# A nanobody against a winged helix-turn-helix domain

The starting design is a 124-residue nanobody that sits against the helices of its target, a winged helix-turn-helix domain.

Target: MAEKKAAEKKVAEKTTAAKKKTTTKKSVAKKSEVLVDAENAGFRAGDVYQALSAVGTALSVAELAEKTGKTEAEVLLGIGWLLKEGKVKGLEGKVVLA

Starting nanobody: QVQLQESGGGLEQAGDSLRLSCAASGLTSSKNTAGWFRQAPGKEREFVAYISSNGGDTYYTNSVKGRFTISRDNAKNTVYLQMNSLKPEDTAVYYCARSLRGGWFPDEDAVDYWGQGTQVTVSS

Co-folded model of the target and the binder:
């Protein structure tokens, strides 16, 4: 459970960490942060699905990243899988269970 | 060919622990997602846990989170399920599974190989 607490703290510190990343903000060239394969996509889909199931309401990509402890890129990978499977849908820029 | 063999099932009391093993033969690569499903009497088979090929990711159904731990030893081509704090509702036949396609909850259609199953019975 300490690891779950640390992951939640990491997500909560994301906004304060932006101050520490002032030299690297807007740098989109951070390569290799997301593994692109079916296995990783499937696990990211599971992460997103469980977060949406737990809250029962629509969440933004940023909120999903915070809840799952994953990056927004990883969350988008999972959302893409779930959209293809018909398990989620978009709602005013957020994601909700279908 | 590929064969998955579960072992370690048995009769336990509520609160006890049990460790299931699933050895694979005929798989020459560790590049597969491994997992466990279970089927209680009169119910459909349900997803329990998945673990990524390198062991770096896990995913659990909500009813077992915090109690069950999936792991794998790729040198032995074996996947484990450590089941702690057992409850009567954990009573089921447990099946190990392997997916070459990156399967995850709840998609049995992604499973490429199934084991024969091992019975776990938890009395109150």
């Amino acid at each position: 459970m300490a690891e779950k607490k640390a992951a939640e703290k990491k997500v909560a510190e994301k906004t304060t960490a932006a101050k520490k990343k002032t030299t690297t903000k807007k740098s989109v060239a951070k390569k290799s942060e997301v593994l692109v394969d079916a296995e990783n996509a499937g696990f990211r889909a599971g992460d997103v699905y469980q977060a949406l199931s737990a809250v029962g309401t629509a969440l933004s990509v940023a909120e999903l990243a915070e809840k799952t402890g994953k990056t927004e890129a990883e969350v988008l990978l999972g959302i893409g899988w779930l959209l293809k499977e018909g398990k989620v849908k978009g709602l005013e820029g957020k994601v909700v269970l279908a | 060919q590929v064969q998955l063999q579960e072992s370690g099932g048995g009769l336990e009391q509520a609160g006890d622990s049990l460790r299931l093993s699933c050895a694979a033969s005929g798989l020459t690569s560790s590049k597969n997602t491994a997992g466990w499903f279970r089927q209680a009497p009169g119910k459909e088979r349900e997803f329990v846990a998945y673990i990524s090929s390198n062991g770096g990711d896990t995913y659990y159904t909500n009813s077992v989170k915090g109690r069950f731990t999936i792991s794998r030893d790729n040198a032995k081509n074996t996947v484990y399920l450590q089941m702690n704090s057992l409850k009567p509702e954990d009573t089921a036949v447990y099946y190990c599974a392997r997916s070459l396609r990156g399967g995850w909850f709840p998609d049995e259609d992604a499973v490429d190989y199934w084991g024969q199953g091992t019975q776990v019975t938890v009395s109150s």

Numbering runs sequentially along each chain, without an antibody scheme. All structures are modeled, and every verdict on binding is a prediction from the computed interface, not a measurement.

The nanobody's T33 in CDR1 and Y50, S52, D57 and Y59 in CDR2 gather around target F43. Its T33 and S53 hydrogen-bond to target E39, D57 pairs with target R44, and Y59, Y60 and K65 reach target Q50. In CDR3, W104 lies against target A45, G46, W81, L82 and K87.

Each variant is built on and compared with the template, the best design so far. Substitutions are always in the nanobody.

## CDR2 around target F43

N54S changes a CDR2 residue with no steady target contact. With it in place, the binder is predicted to outperform the starting design. Serine makes no lasting contact either, but a backbone hydrogen bond appears between nanobody G103 and target A38, so the benefit may be indirect. N54S enters the template.

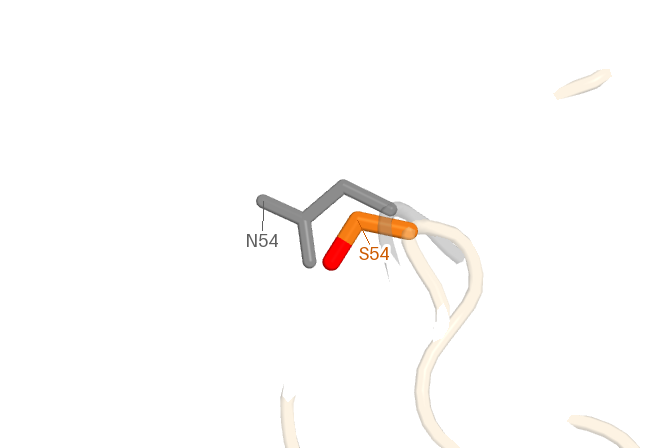
N54S, with the old side chain gray and the new one orange; target residues, blue in these close-ups, are too distant to appear here. Throughout, dashed lines are the polar contacts of just the one model drawn; the text counts only contacts that most of the models share.

S52L enlarges a serine that rests against target E39 and F43. When it is applied, predicted binding weakens sharply. The model finds no reliable placement for the nanobody, suggesting that there is too little room for leucine.

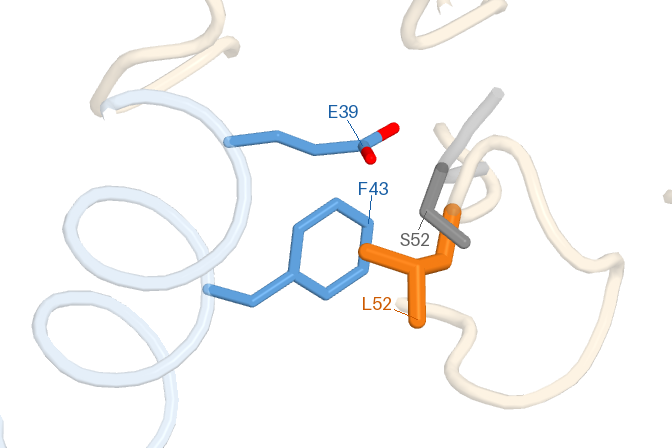
S52L beside target E39 and F43.

D57S replaces the aspartate that touches target F43 and forms a salt bridge with R44. On this prediction, it would make binding much weaker. Serine still meets F43 but cannot supply the charge, the likely cause. The template's hydrogen bond from Y50 to target G42 and its salt bridge from D107 to target K87 also disappear.

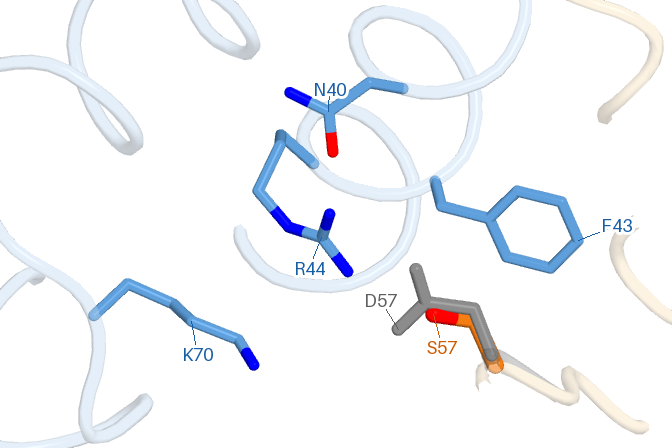
D57S with target N40, F43, R44 and K70.

Y50R replaces a tyrosine that lies against target F43 and hydrogen-bonds to the G42 backbone. The computed result is weaker binding. Arginine keeps both contacts, although nanobody G103 loses its bond to target A38. A flexible, charged chain may be a poorer neighbor for F43 than an aromatic ring.

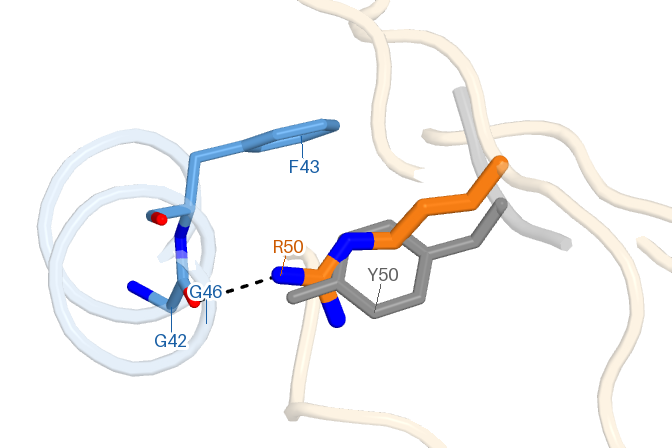
Y50R with target G42, F43 and G46.

## CDR3 and the edge of CDR2

F105M alters a CDR3 residue that has no persistent contact with the target. Should it be made, recognition is expected to improve. Methionine also stays clear of the target, so contacts do not explain the gain. F105M is carried forward.

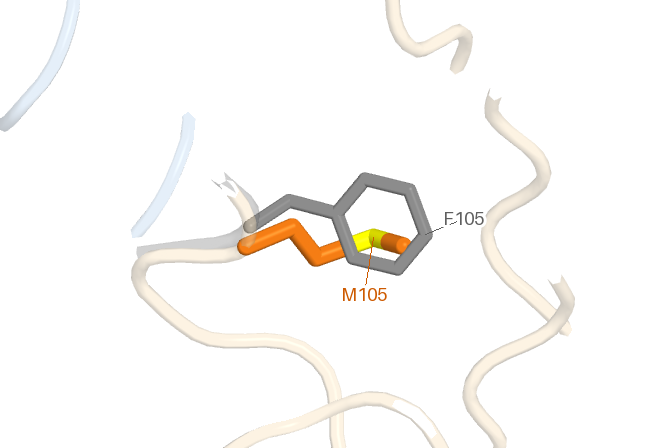
F105M, with no target residue near enough to draw.

Y59I and G102Q arrive together. In CDR2, Y59 lies against target F43, G46 and Q50, while G102 in CDR3 only grazes A38 and E39. With both in place, the binder is predicted to outperform the template.

I59 now covers target F43, G46 and D47, and Q102 rests against E39 and hydrogen-bonds to it, as suits an amide beside a carboxylate. The framework settles in too: nanobody F47 meets target Q50, and N62 bonds to the Q50 backbone and touches target A54. Nanobody T33, Y50 and K65 lose their hydrogen bonds to target E39, G42 and Q50, respectively. The new fit seems to outweigh those losses, though neither substitution can be credited alone. Both join the template.

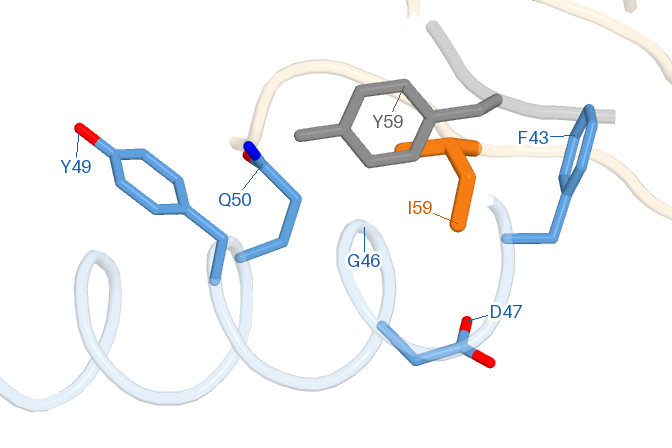
Y59I with target F43, G46, D47, Y49 and Q50.

D107L removes the CDR3 aspartate that forms a salt bridge with target K87. When it is applied, the model expects the interaction to weaken. Leucine only brushes K87, and nanobody W104 loses target L82. The charge pair may help hold this loop in position.

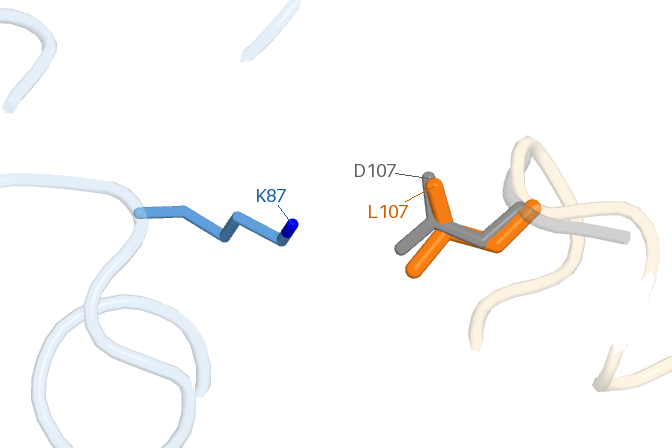
D107L beside target K87.

## The surface around target E39, G42 and F43

Y50F and S52F together change two CDR2 neighbors of target F43, with S52 also touching E39. On this prediction, the pair would make binding far weaker. No dependable arrangement of the complex emerges. Crowding at position 52 would agree with S52L, but the effect of removing the tyrosine hydroxyl cannot be separated out.

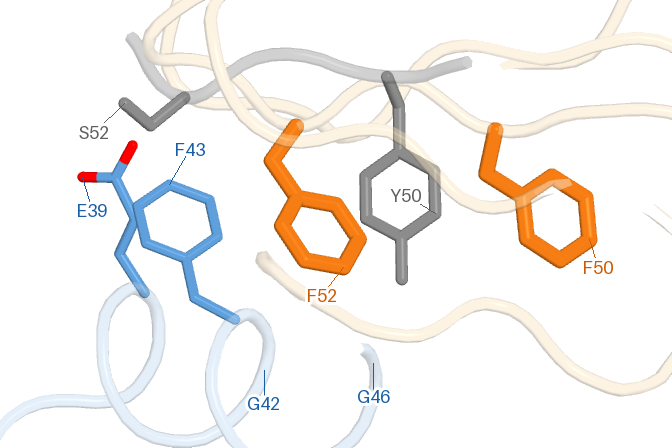
Y50F and S52F with target E39, G42, F43 and G46.

G103I adds a side chain to a CDR3 glycine that skims target A38, E39, G42 and F43. Binding is computed to be weaker. Isoleucine reaches target W81, while nanobody W104 gives up W81 and L82 and touches G42. Nanobody T33 regains its bond to target E39, but the added bulk appears to push the tryptophan from a better seat.

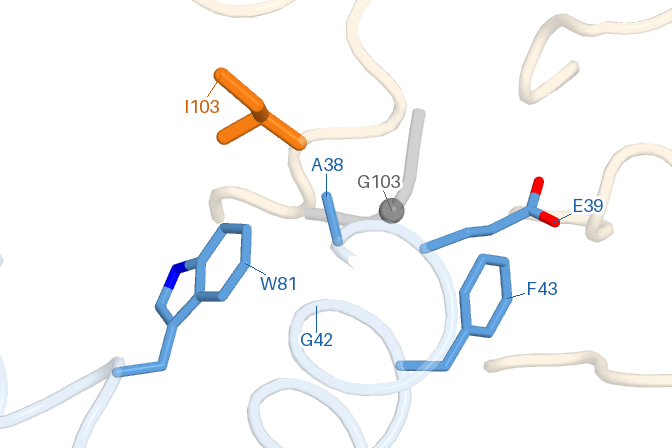
G103I with target A38, E39, G42, F43 and W81.

The next variant combines I59Y, restoring tyrosine where isoleucine covers target F43, G46 and D47, with G103L at the same lightly touching glycine. Should both be made, predicted recognition deteriorates greatly. Y59 meets target F43 and Q50, L103 just reaches W81, and the framework contacts of F47 and N62 vanish. New hydrogen bonds from nanobody T33 to target E39 and W104 to target E85, plus contact between Q102 and target A38, do not compensate. Either substitution could be responsible.

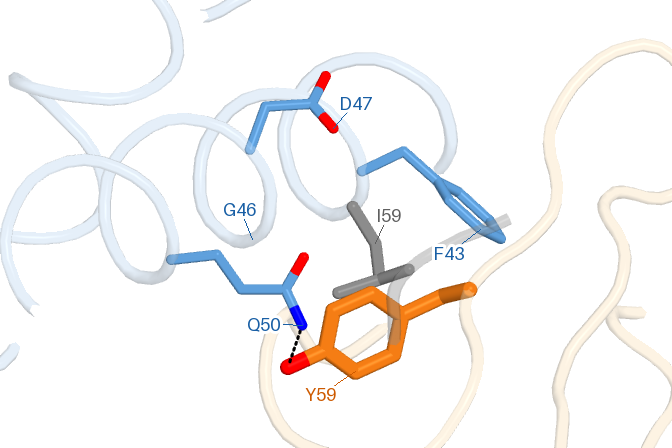
I59Y with target F43, G46, D47 and Q50.

## The CDR2 strand beside target F43

I51L changes a residue that makes only glancing contact with target F43. With it in place, the binder is predicted to underperform the template. Leucine is just as peripheral, yet the nanobody shifts on the target. Isoleucine's shape may matter for supporting CDR2.

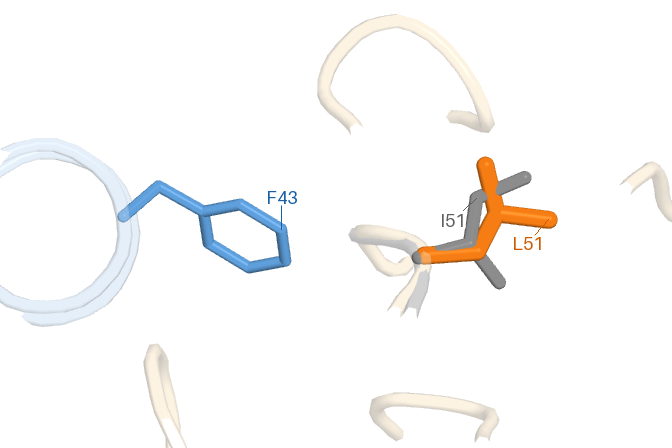
I51L near target F43.

S52E puts an acid in place of the serine lying against target E39 and F43. When it is applied, modeled binding weakens severely. Glutamate keeps both contacts but brings its negative charge close to E39. Repulsion probably adds to the crowding suggested by the other substitutions here.

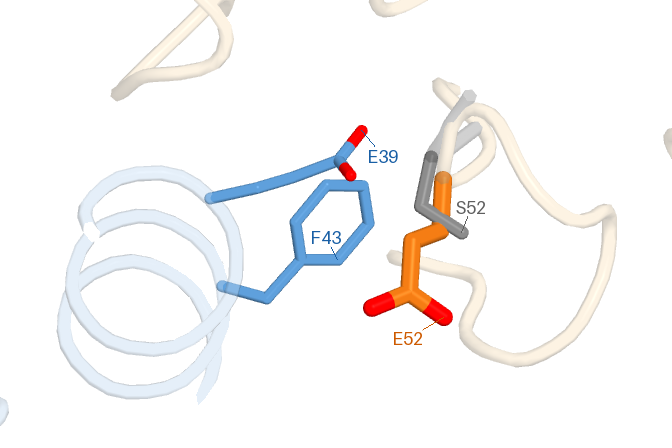
S52E beside target E39 and F43.

I51F places a ring at the position where isoleucine grazes target F43. On this prediction, it would make binding much weaker. Phenylalanine gets no better hold on F43. Nanobody S53 loses its side-chain bond to target E39 as S54 picks up bonds there, N62 adds a backbone bond to target Q50, and W104 leaves W81 and L82. As with leucine, a change in loop support seems to disturb the wider interface.

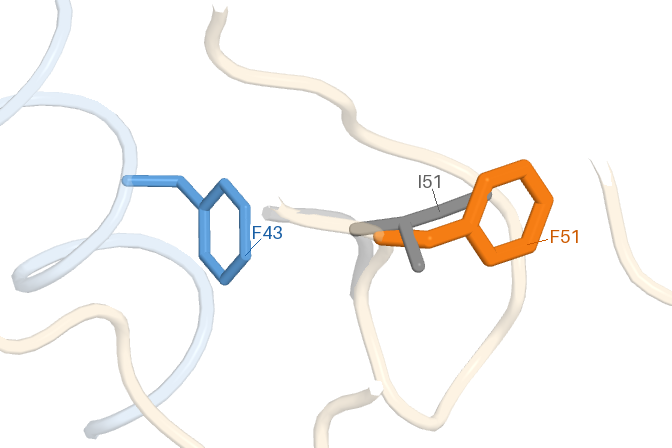
I51F near target F43.

## CDR3 against target W81 and L82

G103N tries a polar side chain at the glycine skimming target A38, E39, G42 and F43. The computed outcome is far weaker binding. Asparagine settles against target W81, and nanobody W104 loses Y49, W81 and L82. Since polar and nonpolar replacements both fare poorly, this position probably needs glycine's small size or backbone freedom.

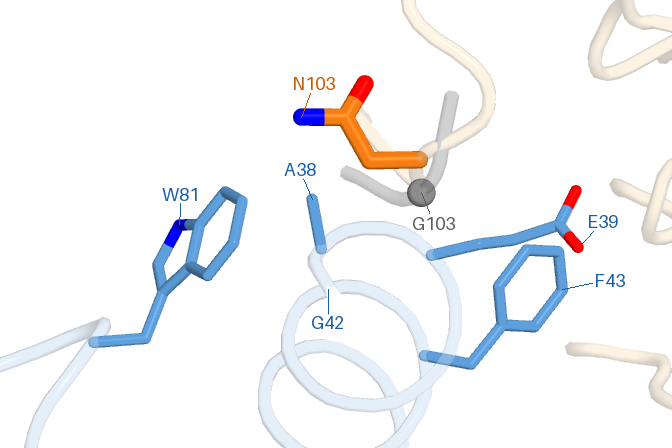
G103N with target A38, E39, G42, F43 and W81.

D107W exchanges the salt-bridge partner of target K87 for a large aromatic residue. Should it be made, recognition is expected to deteriorate sharply. W107 lies against target Y49, L82 and K87, nanobody M105 meets W81, and D57 gains a salt bridge with target K70. However, W104 loses W81 and L82. As with D107L, giving up the charge pair and unseating W104 probably cost more than any new contact returns.

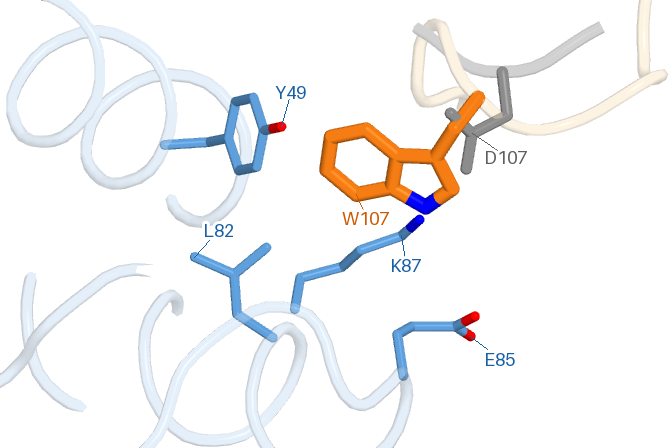
D107W with target Y49, L82, E85 and K87.

## CDR2 and the target's charged residues

S53N replaces a nanobody serine that hydrogen-bonds to target E39 through both backbone and side chain. With it in place, the binder is predicted to underperform the template. Only the backbone bond survives, suggesting that serine's compact hydroxyl is particularly well placed.

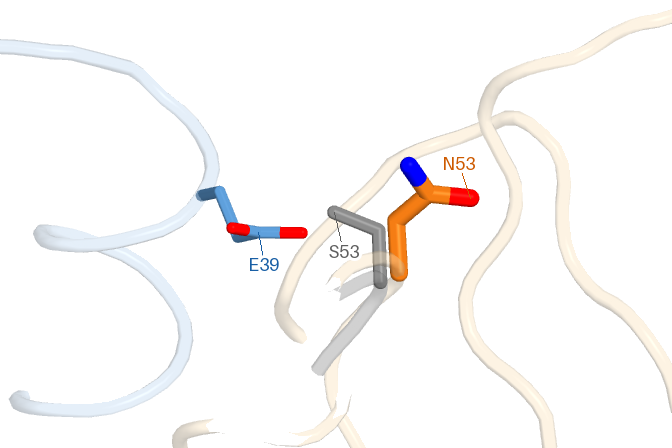
S53N beside target E39.

S53T and D57I jointly change that partner of target E39 and the aspartate that touches F43 and pairs with R44. When both are applied, predicted binding weakens drastically. The model cannot place the nanobody with confidence. Losing the acid would fit the D57S result, but threonine's extra methyl group may also contribute.

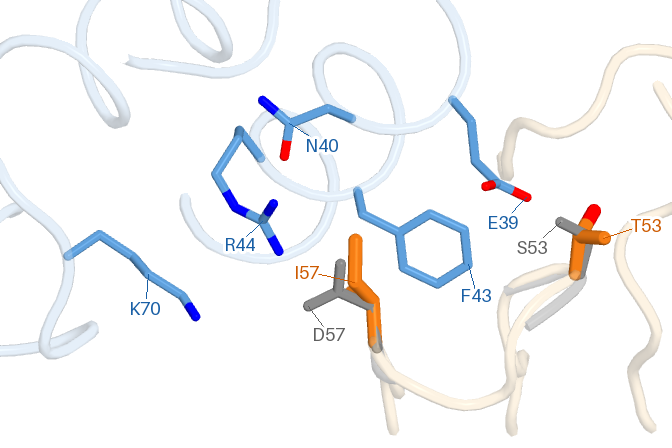
S53T and D57I, overlaid on the template's pose, with target E39, N40, F43, R44 and K70.

I59E introduces a charge where isoleucine covers target F43, G46 and D47. On this prediction, it would make binding far weaker. Glutamate retains those contacts and even hydrogen-bonds to the D47 backbone, but it sits close to that residue's own negative charge. Repulsion is the likely cost.

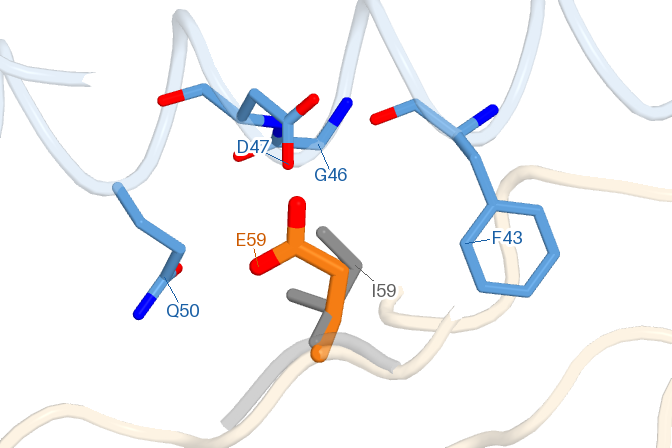
I59E with target F43, G46, D47 and Q50.

## What the target wants from a binder

The best design carries N54S, Y59I, G102Q and F105M. Its interface is modeled with confidence, and it is predicted to bind far better than the starting design.

Final nanobody: QVQLQESGGGLEQAGDSLRLSCAASGLTSSKNTAGWFRQAPGKEREFVAYISSSGGDTIYTNSVKGRFTISRDNAKNTVYLQMNSLKPEDTAVYYCARSLRQGWMPDEDAVDYWGQGTQVTVSS

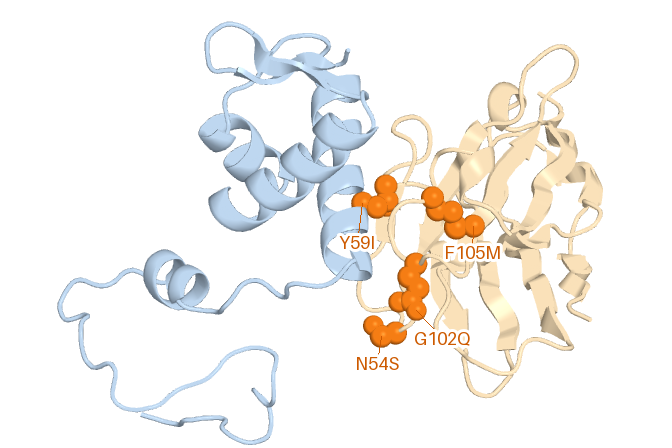
The final complex, with the target pale blue, the nanobody pale orange and the substituted side chains as orange spheres.

The predictions favor a close fit around target F43, with tyrosine at nanobody position 50, a small serine at 52 and the supporting isoleucine at 51. Target E39 suits neutral hydrogen-bond donors such as nanobody S53, while target R44 and K87 call for the acids D57 and D107. Nanobody I59 and Q102 are favored as a pair, accompanied by framework contacts with target Q50 and A54. S54 and M105 are preferred without steadily touching the target.

In CDR3, the models favor W104 seated against target A45, G46, Y49, W81 and L82, with glycine beside it at 103. They argue against bulk at nanobody positions 52 and 103, new acids facing target E39 or D47, and extra contacts gained by displacing W104.